Client: Which surface of the target does the binder cover?

Consultant: The target is a quinol monooxygenase from Amycolatopsis. The binder, a 73-residue minibinder, covers a helical patch, the loop after it and the exposed edge of a strand. All structures and outcomes here are computed predictions, not measurements.

Client: The target sequence is: MTVAQIAYIRPKAGKEAEVEQLLRGLVDAARQEEGTLLYLLNKREDEFVFYEMFADLDALKVHSGNDALRGLVARADELLEGGITVDKVSYIDGAGRFN

The starting binder is: MSEELRREFEELAEEAVRYAEENGLDAEVVRDLIRKFRSGEMSANELISQMSIGSYMSPEAQRRLVAVVRRMR

Co-folded model of the target and the binder:
Amino acid sequence: MTVAQIAYIRPKAGKEAEVEQLLRGLVDAARQEEGTLLYLLNKREDEFVFYEMFADLDALKVHSGNDALRGLVARADELLEGGITVDKVSYIDGAGRFN
Amino acid sequence: MSEELRREFEELAEEAVRYAEENGLDAEVVRDLIRKFRSGEMSANELISQMSIGSYMSPEAQRRLVAVVRRMR
């Protein structure tokens, strides 16, 4: 069953550019993950927001253990306010075009 | 850190173990994360991230843990 979730990452003041660069690295890692179906990096005023979809729970486990994410988590105290948080959501339907 | 913050953290830690058990997740992973945090091996922000990424806490519990961590810093 497809797994959908929303992740939130709030950089500490002054760390916004460095965190964005690391998050772009997460997107690069996701591009190599066959089971990561959707991995969209978005930004609002003071935080980054990922829209994520995985083919199944095993795909989520593969993603959750990748080196880029582990590296970010290891530096969470240096870089982030309150760490990474996640909302689980139920996928119903979607459409997408990327040019 | 106040005794109230310590008590709230310990309640959240116990809640996370129960949450993992109730949802068919590996509670030993949760206990290991908590042990690493208590020993200083893992920072509070690392703990929040691991608990969230691993789905070991409800959304409400994640928010409570974030709030506790902010006051502990």

Each trial mutates the parent, the best design so far. Binder E46 rests against target V73 and A74, while P59 grazes target D87. If I introduce E46→R and P59→E, does binding go down?

Consultant: No, it is predicted to hold steady, and the parent stays. R46 only skims the helix, and E59 sits near the like-charged D87. New hydrogen bonds elsewhere, to target D77 and K88, may compensate.

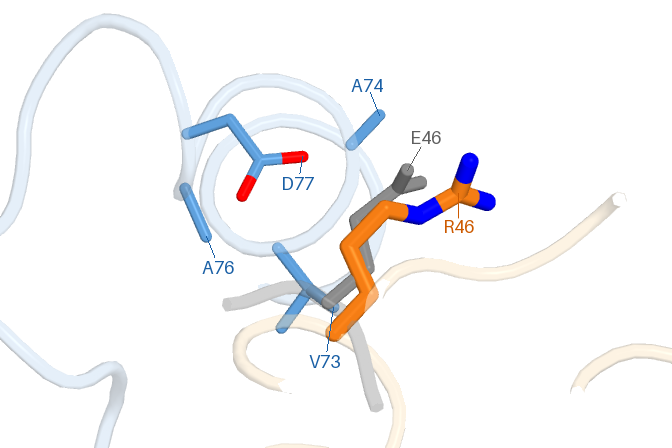
E46→R beside target V73, A74, A76 and D77, with the old side chain gray, the new one orange and target residues blue. Here and below, any dashes link polar atoms that lie close in one sampled model; only those that persist from model to model count as bonds in the text.

Client: Binder Q50 lies against target V73, and I53 against S64, L69 and I84. True or false: the Q50→E, I53→V variant would outperform the parent.

Consultant: True, it is predicted to, and it becomes the parent. E50 keeps V73 and forms a salt bridge with target R70. V53 keeps its neighbors and adds a backbone hydrogen bond to S64. The charge pair is a plausible cause, but the two mutations cannot be credited separately.

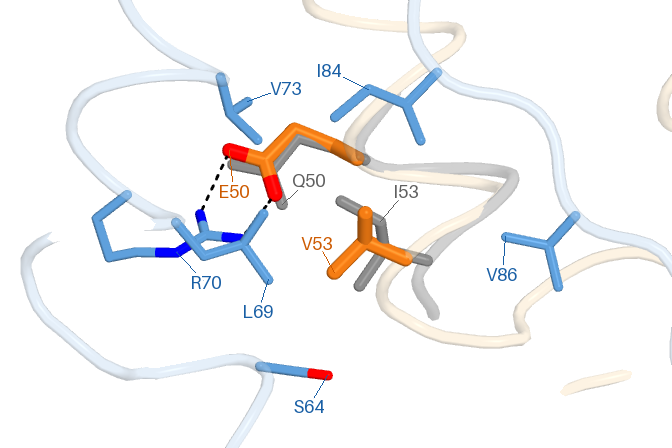
Q50→E and I53→V among target S64, L69, R70, V73 and I84.

Client: Binder S52 hydrogen-bonds to the backbone of target I84 and contacts T85 and V86. Assuming S52→W were built, would it beat the parent?

Consultant: Probably not; it would fall far short, with no reliable placement on the target. Serine fits close against the strand, where there is likely no room for an indole ring.

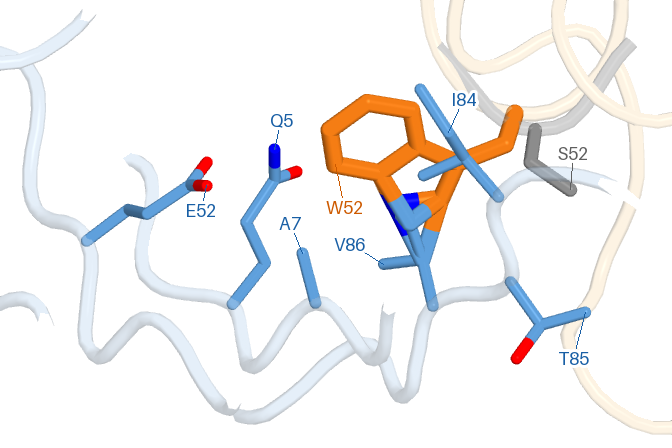
S52→W with target I84, T85 and V86.

Client: Binder Q62 hydrogen-bonds to the backbone of target V86. After Q62→D, how well does the binder bind?

Consultant: Probably less well than before. D62 hardly reaches V86, and the bond is gone. Aspartate is shorter and has no side-chain hydrogen-bond donor, either of which could explain the loss.

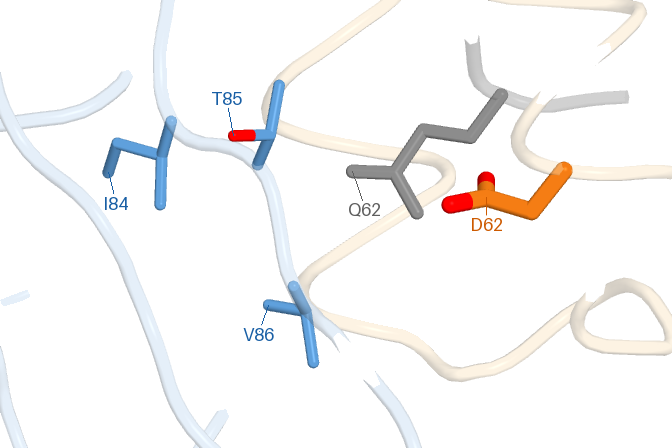
Q62→D beside target I84, T85 and V86.

Client: Binder N45 contacts target A76, D77, G82 and G83, and bonds to the backbone of L80 and G82. V53 contacts S64, L69 and I84. Is N45→D with V53→F an upgrade?

Consultant: No, it's a large predicted downgrade, with no dependable bound arrangement. Aspartate could be repelled by D77, and phenylalanine could overfill the valine's space. Either or both may be responsible.

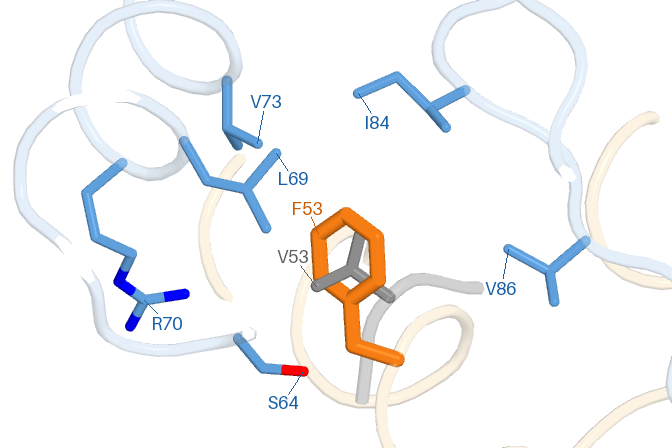
V53→F among target S64, L69, V73 and I84.

Client: Binder R73, the last residue, has no lasting target contact in this parent. Does binding get worse or better with R73→T?

Consultant: Most likely neither, so the parent stays. Threonine makes no lasting contact either, which suggests that this end of the chain contributes little.

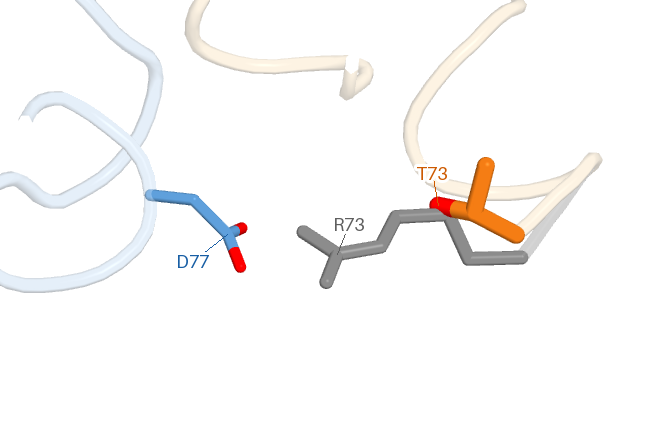
R73→T shown with target D77.

Client: Binder N45 bonds to the target's loop backbone, and E50 pairs with target R70. If I introduce N45→R and E50→D, does binding go down?

Consultant: Yes, it drops sharply in the prediction, and the complex cannot be placed with confidence. Arginine may be too long to sit against the loop, and aspartate too short to pair well with R70. The trial cannot separate these ideas.

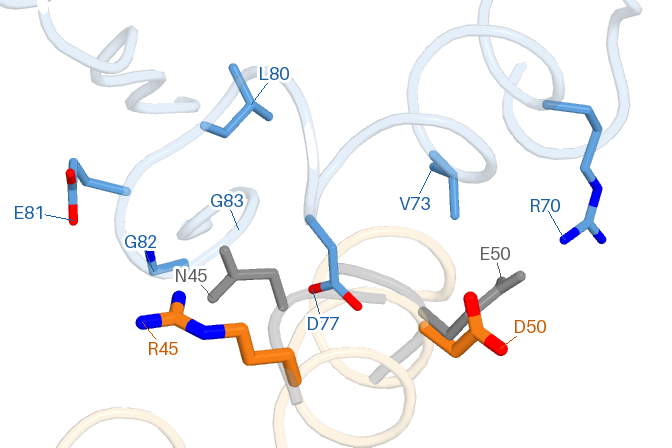
N45→R and E50→D with target R70, V73, D77, L80 and G82.

Client: Binder S52 sits against the strand, bonded to the backbone of target I84. True or false: the S52→Q variant would outperform the parent.

Consultant: False, it is expected to underperform by a wide margin. Q52 still contacts T85 and V86, but bonds to the V86 backbone instead, and binder Q62 loses its own bond there. Since tryptophan also fares badly, position 52 seems to need a small side chain; polarity alone is not enough.

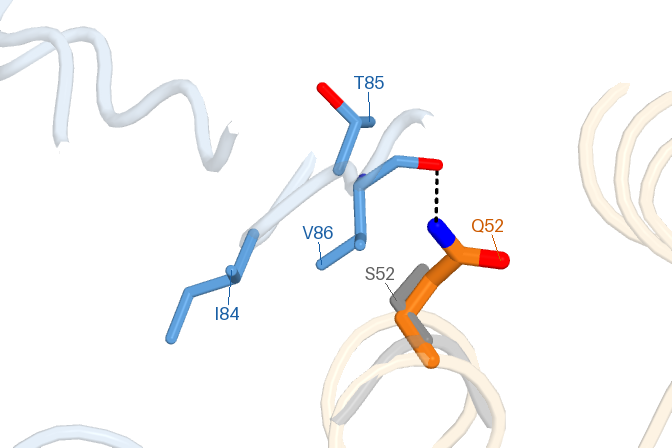
S52→Q beside target I84, T85 and V86.

Client: Binder L25 touches target L57, and N45 bonds to the backbone of target L80 and G82. Assuming L25→F with N45→T were built, would it beat the parent?

Consultant: Probably not; they'd be even, and the parent stays. F25 reaches target K61 as well as L57. T45 keeps A76 and D77 but gives up the loop bonds. A gain may cancel a loss, or those bonds may be dispensable.

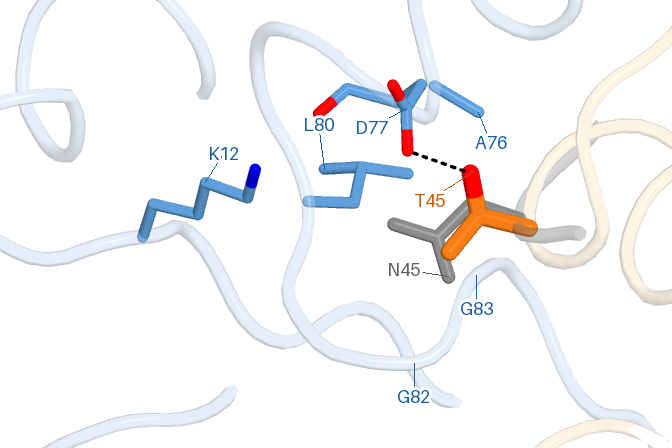
N45→T with target A76, D77, L80, G82 and G83.

Client: Binder S55 hydrogen-bonds to target K88. After S55→A, how well does the binder bind?

Consultant: Probably less well than before. Alanine only brushes target L60 and K88, and binder V53 loses its backbone bond to S64. The mutation removes just a hydroxyl, so its bond to the lysine likely matters.

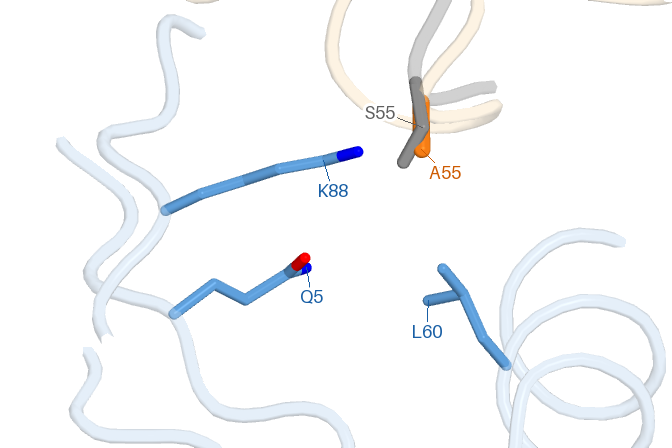
S55→A near target L60 and K88.

Client: Binder P59 makes only glancing contact with target D87 and K88. Is P59→N an upgrade over the parent?

Consultant: Yes, it's a large predicted upgrade and becomes the parent. N59 settles against both residues and hydrogen-bonds to the K88 backbone. Binder Y19 and the backbones of S55 and M57 also gain bonds to K88, though V53 loses touch with S64. Proline has no hydrogen to donate, and replacing it plausibly lets this whole region close around the lysine.

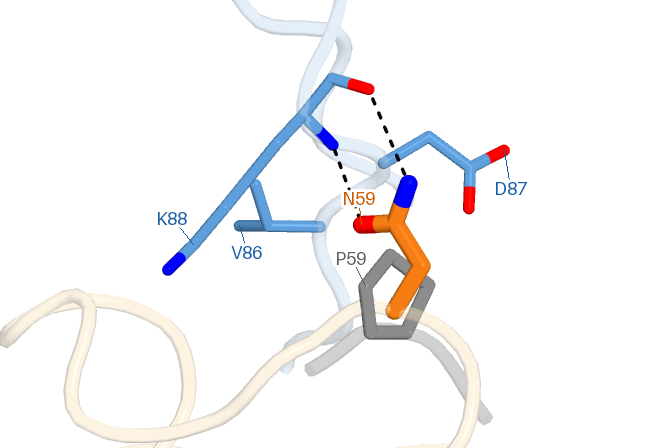
P59→N beside target V86, D87 and K88.

Client: Binder E46 now just skims target V73, A74 and A76. Does binding get worse or better with E46→R alone?

Consultant: Most likely neither, and the parent is kept. R46 leans on A74, while small gains and losses appear elsewhere. A charge reversal with so little effect suggests a peripheral position.

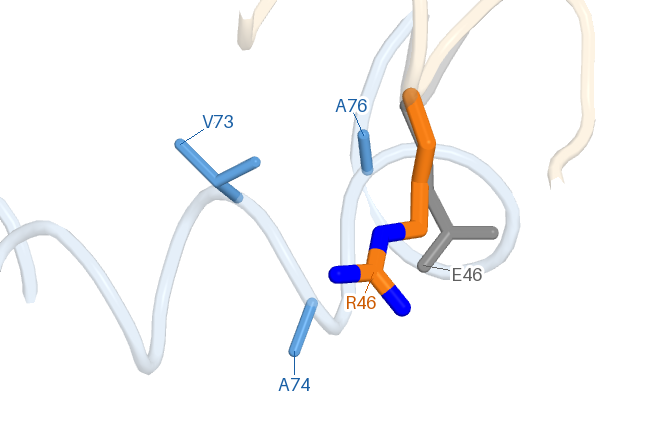
E46→R near target V73, A74 and A76.

Client: Binder Y19 hydrogen-bonds to target K88. If I introduce Y19→L, does binding go down?

Consultant: Yes, it is predicted to drop. Leucine makes no consistent contact with the target. It lacks tyrosine's reach and hydroxyl, so the likely cost is a lost partner for K88.

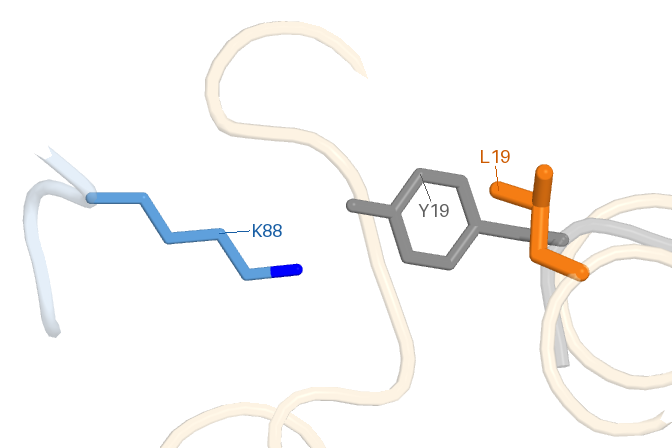
Y19→L with target K88.

Client: Binder G54 has no persistent target contact. True or false: the G54→K variant would outperform the parent.

Consultant: False, it is expected to underperform. The lysine brings a positive charge close to target R70, so repulsion is a reasonable explanation. Even a position without contacts can lie within reach of a target charge.

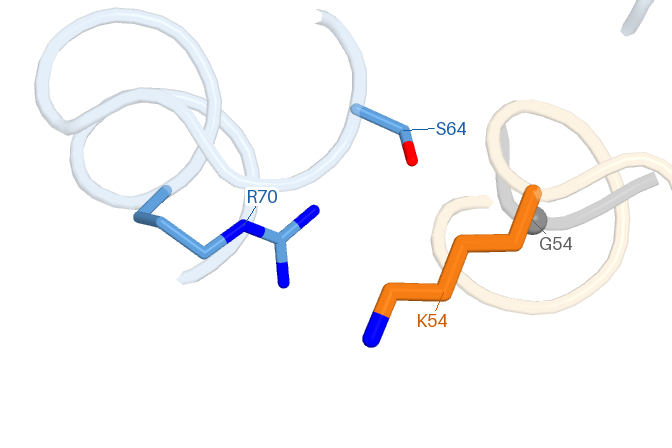
G54→K near target S64 and R70.

Client: Binder I48 grazes target G82 through T85, and V53 sits against target L69 and I84. Assuming I48→Y with V53→Q were built, would it beat the parent?

Consultant: Probably not; it would fall far short. Y48 lies along G83, I84 and T85 and hydrogen-bonds to T85, but Q53 makes only faint contacts, and binder Y19 loses K88. A polar group at a hydrophobic spot may be the problem, although the tyrosine could also shift the binder.

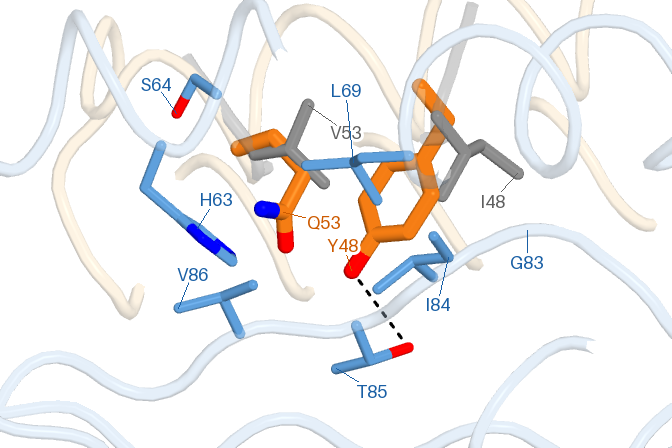
I48→Y and V53→Q with target S64, L69, G83, I84 and T85.

Client: Binder L33 has no regular target contact, and E46 skims target V73, A74 and A76. After L33→Y and E46→R, how well does the binder bind?

Consultant: Probably about as well as before, so neither is kept. Y33 just brushes target R70. R46 contacts V73 and A74 but approaches the like-charged R70. Both positions appear to lie at the rim.

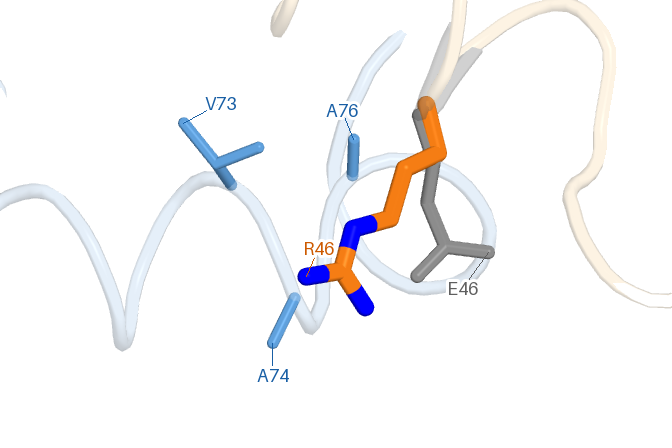
E46→R beside target V73, A74 and A76.

Client: Binder N59 contacts target D87 and K88 and bonds to the K88 backbone. Is N59→E an upgrade?

Consultant: No, it's a predicted downgrade. E59 keeps those contacts but puts a negative charge beside D87, and binder S55 loses its backbone bond to K88. Repulsion may offset the benefit of replacing proline, which would also fit the earlier tie for the pair containing P59→E.

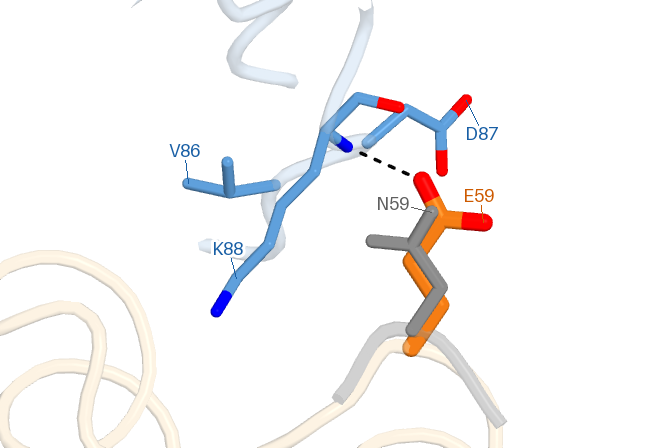
N59→E beside target V86, D87 and K88.

Client: Which design is best overall?

Consultant: The one carrying Q50→E, I53→V and P59→N. It is predicted to bind far better than the start, with a confidently modelled interface.

Its sequence is: MSEELRREFEELAEEAVRYAEENGLDAEVVRDLIRKFRSGEMSANELISEMSVGSYMSNEAQRRLVAVVRRMR

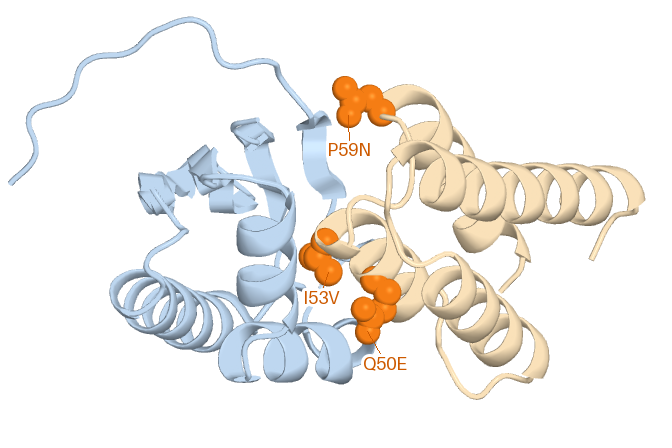
The final complex, with the target pale blue, the binder pale orange and side chains that differ from the start as orange spheres.

Client: What does this target want from a binder?

Consultant: The predictions favor neutral hydrogen-bonding residues along the target strand from I84 to K88. That means a small serine at binder position 52, glutamine at 62 to reach the V86 backbone, and asparagine at 59, with Y19 and S55 also engaging target K88.

On the helical side, they favor glutamate at binder position 50 opposite target R70, and a compact hydrophobic residue at 53 against target L69 and I84. Asparagine at 45 suits the target loop, with threonine apparently tolerated, though evidence for all three positions comes from paired mutations. Binder positions 46 and 73 look permissive.

The predictions argue against bulk at binder position 52, a short acid at 62, removing the hydroxyls that meet K88, and like charges at 54 or 59, near target R70 and D87. Charged residues at 45, and aromatic or polar ones at 53, are suspect too, though none is tested alone.